A glutamate set among the leucines of a helix marks one face of a nucleotidyltransferase domain-containing protein from Synechococcus. That face, with a neighbouring strand near the C-terminus, was the target for a nanobody. Nothing was tested at the bench: the structures and all effects on binding were predicted by a model.

Target sequence: MSQDIAYKKSNKITPWAVTEAKIAQVLERLLLDGSSAKIIIFGSAVRGELQFANDLDLMVIEKNISNRYQEIIRLRKLLSDVLIPIDLVVTTEESFSERSLIPGTIEYQAALQGRVLYEAS

Starting nanobody: QVQLQESGGGLVQAGGSLRLSCAASAALSTGALLGWYRQAPGKERAAAAAALLGGDGRAADSVKGRFTISRDNAKNTVYLQMNSLKPEDTAVYYCAAFEISPGFKTYWGQGTQVTVSS

Co-folded model of the target and the binder:
Amino acid sequence: MSQDIAYKKSNKITPWAVTEAKIAQVLERLLLDGSSAKIIIFGSAVRGELQFANDLDLMVIEKNISNRYQEIIRLRKLLSDVLIPIDLVVTTEESFSERSLIPGTIEYQAALQGRVLYEAS
Amino acid sequence: QVQLQESGGGLVQAGGSLRLSCAASAALSTGALLGWYRQAPGKERAAAAAALLGGDGRAADSVKGRFTISRDNAKNTVYLQMNSLKPEDTAVYYCAAFEISPGFKTYWGQGTQVTVSS
């Protein structure tokens, strides 16, 4: 005989949930910083409903990067007060234009199914 | 479809002040980012200040302490108070809004000229 398992359904959103407001905070930080030529979100936050996303896949495209590792650290610090897990990818316009045409790359995924939040004209 | 309309631009002497207004034709989502952007001749457009519709405003480092963004949500209007203006603040100032959901929509105004004479 199976037991009836009562789930207490919770509408509670964790402090780390991906929300419109937190994505807007990310955008605010990056735009005020001024280094981004293009900003793309992709992955589960774009494919599904935001409340089911576990993280934000974020691509920041810049015109020039002198040290990619240090730029990643800088941008992570810039975004550190936004309470979501961010899978950050930082690249250049040149690298993005080449690699976004190559199936299997993260750039290809971002170009194919991503949403552009900002592009400098 | 939301339309943004800027006003308040003009000619002002260095050290002076201007207040820009940006009226939205309809209410935006609560997660929308509103902001002021500027483009000087021969330069790329850059953010001057931004505010979440439901949150605090922030200014870019280049104008921090001089520019203040505020808003009146009942009027769907955002303001940019610009104090201690310098000739390098001369630019076309655009209001923009970014709605994250649904559909990731971006709205831009047509711009208002601010000219700061030395």

Residues are numbered sequentially along each chain, not by an antibody scheme. The glutamate, target Glu28, formed a salt bridge with Arg58 of the binder's CDR2, while CDR3 reached from the helix to the strand. Each variant was built on, and compared with, the best design so far, called the template.

## Position 98

The first substitution was Phe98→Ile in CDR3, where the ring had rested against target Leu27, Leu31 and Tyr118. On this prediction, it would make binding much stronger, and the variant became the template.

Isoleucine only grazed target Leu27, Leu31 and Leu117, but the binder's framework gained contacts: Tyr37 met target Tyr118, and Arg45 formed a backbone hydrogen bond with it. Binder Arg58 lost a salt bridge to target Asp81. The smaller hydrophobic side chain may have let the framework settle closer to the strand.

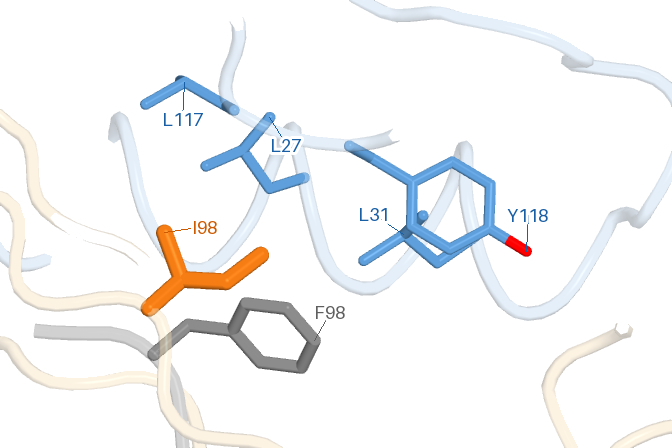
Phe98→Ile, with the old side chain in gray, the new one in orange and target Leu27, Leu31, Leu117 and Tyr118 in blue. The close-ups each come from a single predicted structure, whose polar contacts are dashed; the description keeps to bonds found in a majority of the models.

## Positions 30 and 105

Thr30→Ser/Lys105→Ser changed a CDR1 and a CDR3 residue, neither in lasting contact with the target. The variant was predicted to perform on par with the template, which was retained. The serines made no lasting contact either, so there was probably little to gain or lose.

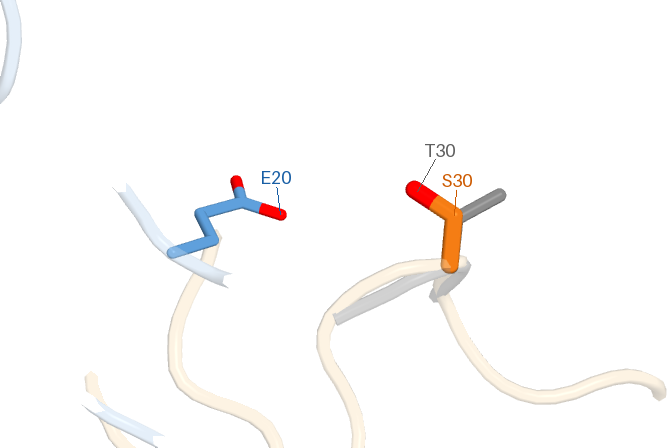
Thr30→Ser, shown with target Glu20.

## Positions 50 and 58

Ala50→Tyr/Arg58→Asp altered CDR2. Ala50 had touched target Leu32, and Arg58 had paired with target Glu28 while lying near Arg29. With these substitutions, the modelled binder held the target far less firmly, and both were discarded.

No reliable bound arrangement emerged, so the new contacts were unknown. Aspartate could have been repelled by Glu28, or tyrosine could have been too bulky beside Leu32.

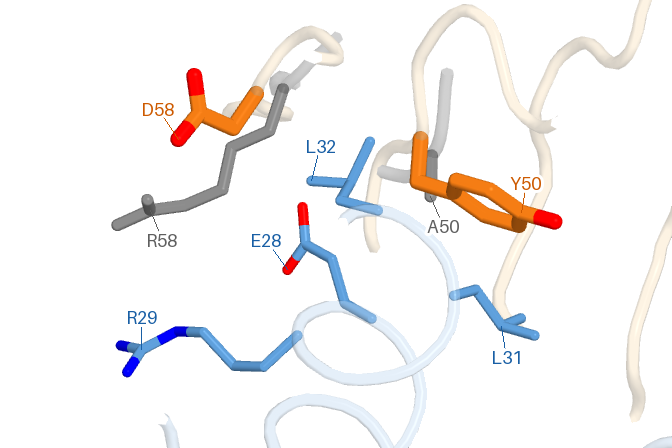
Ala50→Tyr/Arg58→Asp, shown with target Glu28, Arg29, Leu31 and Leu32.

## Positions 53 and 56

Leu53→Asn/Asp56→Pro also lay in CDR2. Leu53 had stayed clear of the target, and Asp56 had just brushed target Glu28. The pair was predicted to strengthen binding, and both substitutions entered the template.

Neither new residue kept up a contact. Binder Ser101 gained a backbone hydrogen bond to target Glu20, while binder Phe104 left target Leu117. Removing a negative charge near Glu28 or stiffening the loop with proline might have helped, but the contacts did not settle the cause.

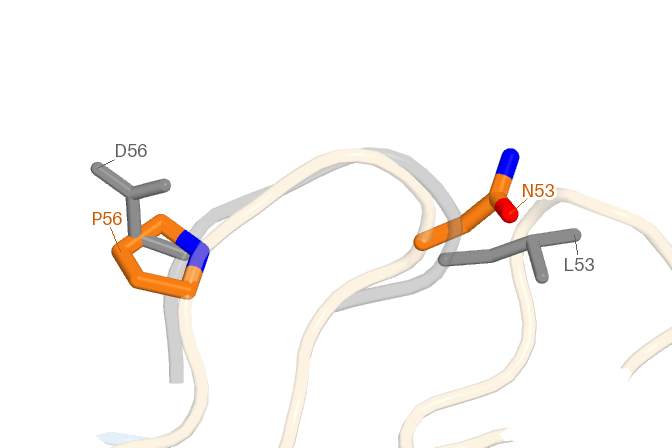
Leu53→Asn/Asp56→Pro, with no target residue near enough to be drawn.

## Positions 100 and 104

Ile100→Val/Phe104→Ser shrank two CDR3 side chains. Ile100 had lain against target Glu20 and Ile23, and Phe104 against target Ile41, Ala45, Val46 and Arg115. In the model, the variant performed far worse than the template and was dropped.

Valine kept the helix contacts and added target Ala24, and both new residues formed backbone hydrogen bonds with target Arg115. Serine, however, left the ring's hydrophobic patch uncovered. That loss was a plausible cause, although valine could have contributed.

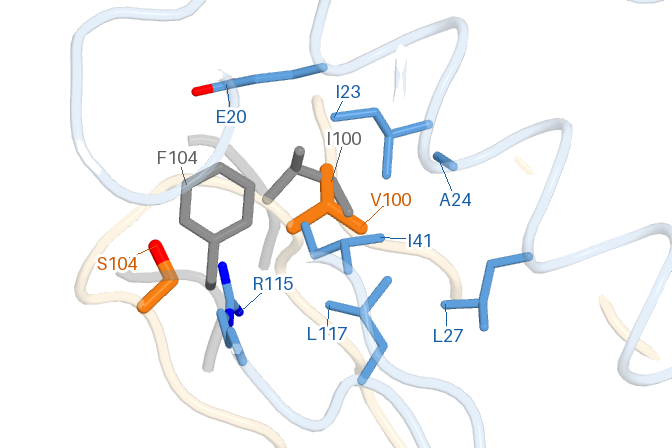
Ile100→Val/Phe104→Ser, shown with target residues including Glu20, Ile23, Ile41 and Arg115.

## Positions 31 and 103

Gly31→Phe/Gly103→Arg replaced a CDR1 glycine that had skimmed target Glu20 and Ala24, and a CDR3 glycine whose backbone had hydrogen-bonded to target Arg115. The binder was predicted to hold the target more firmly, and this variant became the template.

Phe31 made no persistent contact, and Arg103 only brushed target Arg115. Nearby, binder Ala32 met target Glu20 and Ile98 shifted from target Leu117 to Leu27, while Ser101 lost its backbone bond. Replacing flexible glycines may have steadied the loops, but neither substitution could be credited alone.

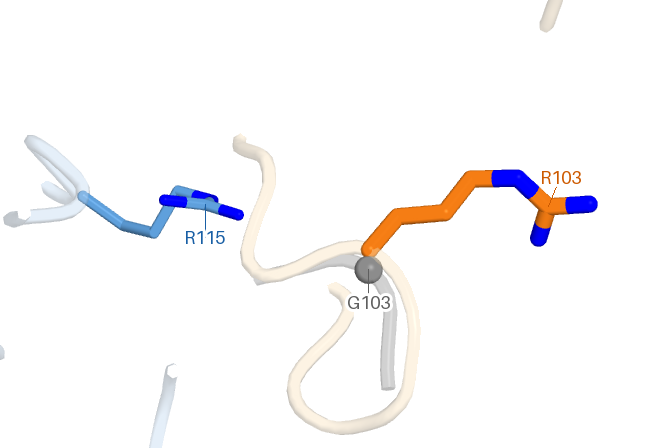
Gly103→Arg, shown with target Arg115.

## Position 104

Phe104→Ile exchanged the ring, now resting on target Val46 and Arg115, for a branched aliphatic group. On this prediction, binding would be much weaker, so phenylalanine stayed.

Isoleucine lay along target Arg115, Val116 and Leu117 and no longer reached Val46. Binder Arg45 lost its hydrogen bonds to target Tyr118 and Glu119, and binder Tyr37 left target Leu31. Hydrophobicity alone seemed insufficient: the ring's reach probably helped position the whole binder.

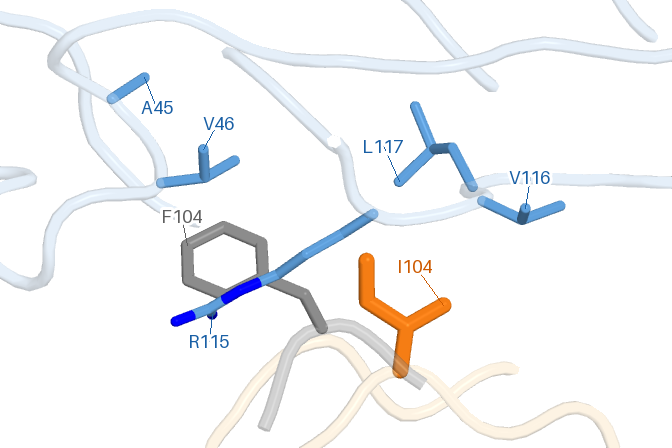
Phe104→Ile, shown with target Ala45, Val46, Arg115, Val116 and Leu117.

## Positions 52 and 98

In Leu52→Lys/Ile98→Trp, the CDR2 leucine had covered target Ala24, Gln25 and Glu28, and the isoleucine had touched target Leu27. The variant was computed to perform worse than the template and was set aside.

Lysine kept the same neighbours but formed no salt bridge with Glu28. Tryptophan contacted target Leu27 and Leu31 and hydrogen-bonded to the Leu117 backbone, yet binder Arg45 lost its hold on target Glu119 and Ala120. Bulk at 98 may have displaced the framework, though lysine's share was unknown.

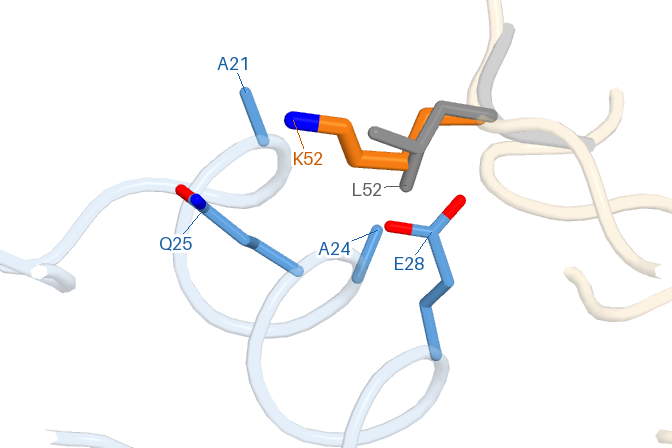
Leu52→Lys, shown with target Ala21, Ala24, Gln25 and Glu28.

## Positions 33 and 105

Leu33→Tyr/Lys105→Val changed a CDR1 leucine seated against target Leu27 and Glu28, and a lysine that now grazed target Leu117. With this pair, the modelled binder held the target much less firmly, and the template stood.

Tyrosine contacted target Glu28 and Leu31 but not Leu27, and binder Tyr37 lost Leu31. Valine grazed Leu117 much as lysine had. Crowding by the new ring was therefore the likelier explanation.

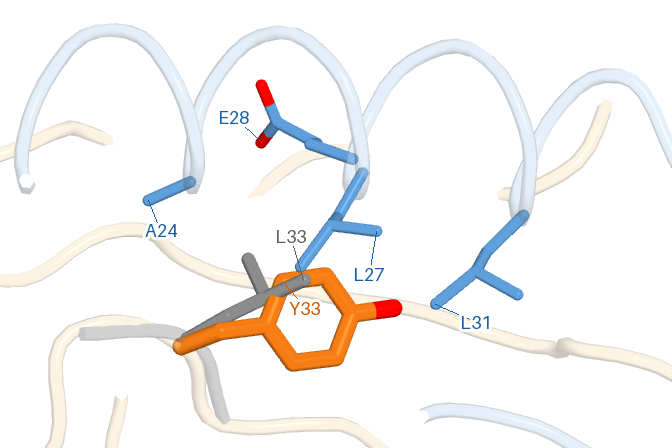
Leu33→Tyr, shown with target Ala24, Leu27, Glu28 and Leu31.

## Positions 56 and 100

Pro56→Leu/Ile100→His replaced a proline away from the target and the isoleucine against target Glu20 and Ile23. Binding was predicted to be much weaker, and neither substitution was kept.

Leu56 also stayed clear. Histidine hydrogen-bonded to Glu20 but gave up Ile23, while binder Arg58 lost its salt bridge and binder Phe104 left target Val46. A polar bond may have been a poor exchange for hydrophobic contact, or losing proline may have loosened CDR2.

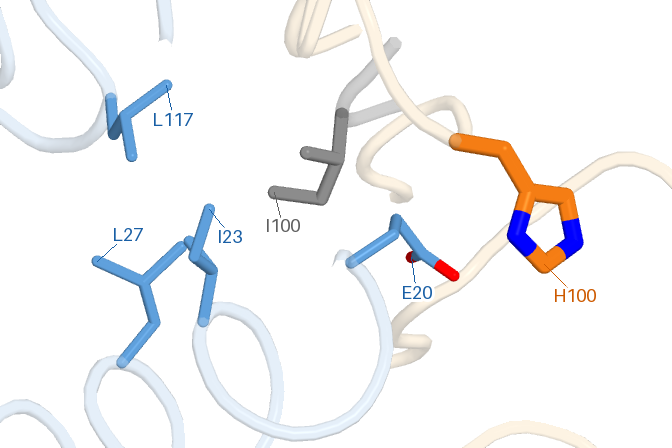
Ile100→His, shown with target Glu20, Ile23, Leu27 and Leu117.

## Positions 32 and 100

Ala32→Val/Ile100→Asn altered two residues that had both touched target Glu20, the isoleucine also reaching Ile23. The variant performed far worse than the template in the prediction and was discarded.

Valine met target Ala24 instead, asparagine found no stable partner, and binder Tyr37 lost target Leu31 and Tyr118. The binder appeared to have shifted, perhaps because asparagine could not anchor CDR3 or because valine needed more room.

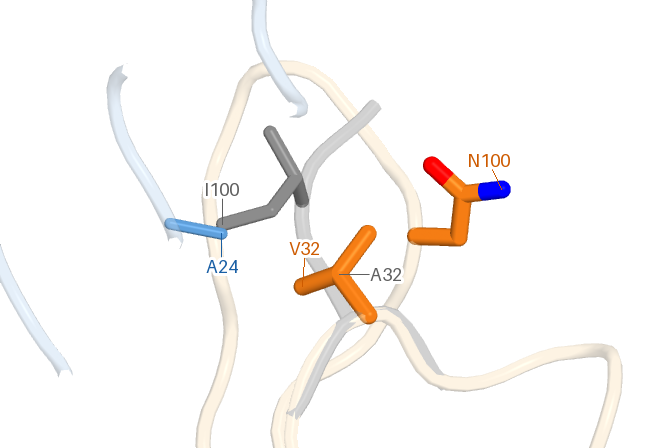
Ala32→Val/Ile100→Asn, shown with target Ala24 and with the old binder laid onto the new pose.

## Position 105

Lys105→Leu removed the charge from a residue in glancing contact with target Leu117. The modelled binder held the target about as firmly as before, and lysine was retained.

Leucine made the same marginal contact. Together with the earlier serine, this suggested a tolerant position at the rim, and pointed further toward Tyr33 as the difficulty in Leu33→Tyr/Lys105→Val.

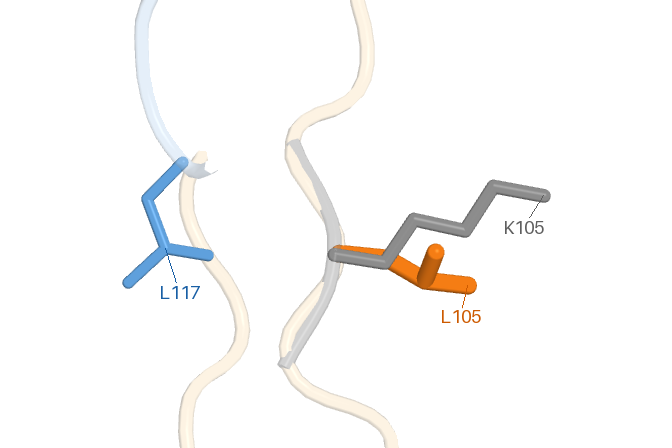
Lys105→Leu, shown with target Leu117.

## Positions 58 and 104

Arg58→Lys/Phe104→Val changed the arginine that paired with target Glu28 and touched Leu32, and the ring against target Val46 and Arg115. On this prediction, the pair would weaken binding greatly, and it was not carried forward.

Lysine preserved both the salt bridge and the Leu32 contact. Valine touched only target Leu117, and binder Arg45 lost hydrogen bonds to target Glu119 and Ala120. The resemblance to Phe104→Ile implicated the missing ring, without proving lysine harmless.

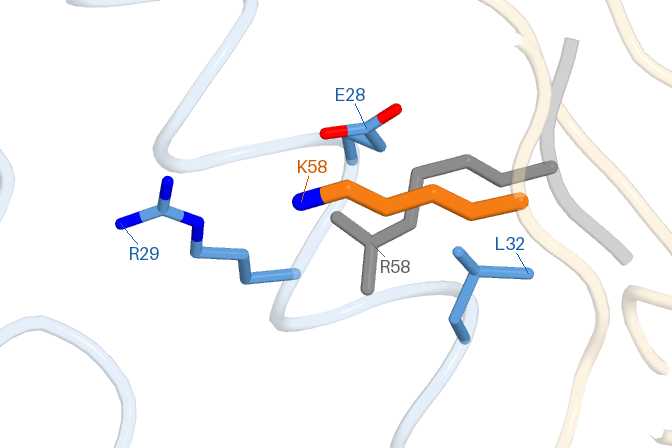
Arg58→Lys, shown with target Glu28, Arg29 and Leu32.

## Positions 32 and 98

Ala32→Thr/Ile98→Thr placed hydroxyl groups where the binder had touched target Glu20 and Leu27, respectively. The variant was predicted to perform worse than the template, which stayed unchanged.

Thr32 only skimmed target Glu20 and Ala24, while Thr98 still met Leu27. The contacts explained little, although burying a hydroxyl beside leucine may have carried a cost.

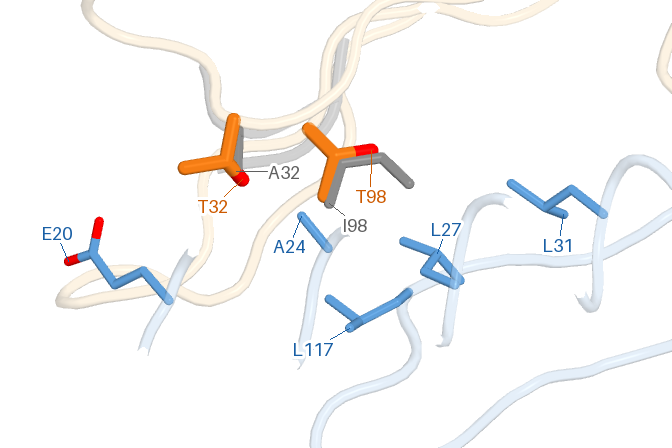
Ala32→Thr/Ile98→Thr, shown with target Glu20, Ala24, Leu27, Leu31 and Leu117.

## Position 98 with arginine

Ile98→Arg put a long, charged side chain in place of the one against target Leu27. The binder was expected to hold the target far less firmly, so isoleucine remained.

Arginine hydrogen-bonded to the backbone of target Leu117 but abandoned Leu27. As with tryptophan, binder Arg45 lost target Glu119 and Ala120. Both the size and the charge probably suited this leucine-lined space poorly.

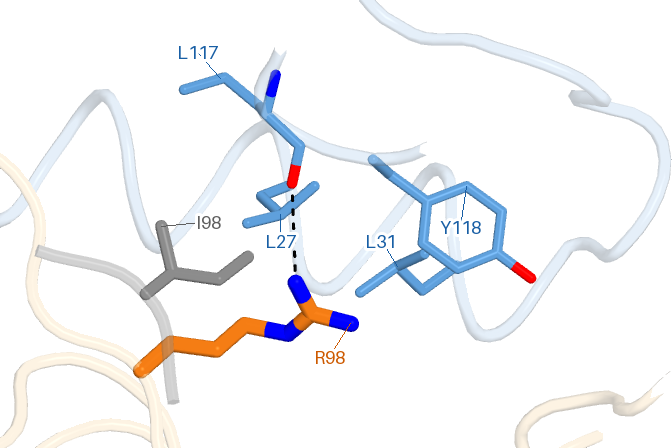
Ile98→Arg, shown with target Leu27, Leu31, Leu117 and Tyr118.

## Positions 52 and 106

Leu52→Thr/Thr106→Met altered the leucine over target Ala24, Gln25 and Glu28, and a CDR3 threonine hydrogen-bonded to the backbone of target Leu117. Predicted binding was much weaker, and the variant was rejected.

Thr52 kept the same neighbours. Methionine touched target Tyr118 but could not supply the hydroxyl's bond, and binder Arg45 lost its hydrogen bonds along target Tyr118 to Ala120. A loosened grip on the strand was a likely cause, though the smaller residue at 52 may also have mattered.

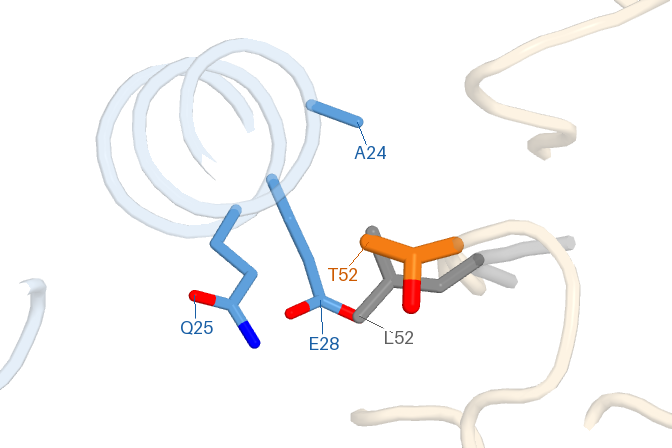
Leu52→Thr, shown with target Ala24, Gln25 and Glu28.

## What the target wants from a binder

The best design carried Gly31→Phe/Leu53→Asn/Asp56→Pro/Phe98→Ile/Gly103→Arg. It was predicted to bind far better than the starting nanobody, with a confidently modelled interface.

Final nanobody: QVQLQESGGGLVQAGGSLRLSCAASAALSTFALLGWYRQAPGKERAAAAAALNGGPGRAADSVKGRFTISRDNAKNTVYLQMNSLKPEDTAVYYCAAIEISPRFKTYWGQGTQVTVSS

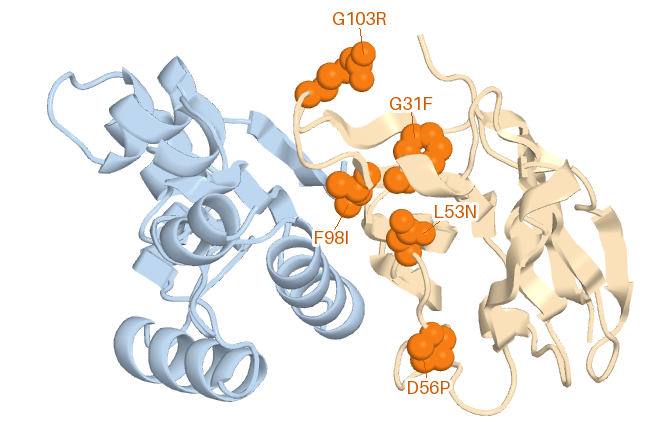
The final complex, with the target in pale blue, the binder in pale orange and the side chains that differ from the start as orange spheres.

The predictions favored a compact hydrophobic residue at binder position 98, against target Leu27, and phenylalanine at 104, against target Val46 and Arg115. These had the clearest support, from single substitutions. Paired substitutions suggested keeping Leu33, Leu52 and Ile100 along the helix, alanines at 32 and 50, and a positive charge at 58 opposite target Glu28.

At the strand, the favored design hydrogen-bonded to the target's backbone through Arg45 and Thr106, while its Tyr37 and Trp108 lay against target Tyr118. Position 105 was tolerant, and the retained changes at 31, 53, 56 and 103 accompanied predicted gains with little direct contact.

The predictions argued against bulk or charge at 98, loss of the ring at 104 and, less certainly, polar residues at 100. Above all, they disfavored gaining a local contact at the expense of the framework's hold on the strand.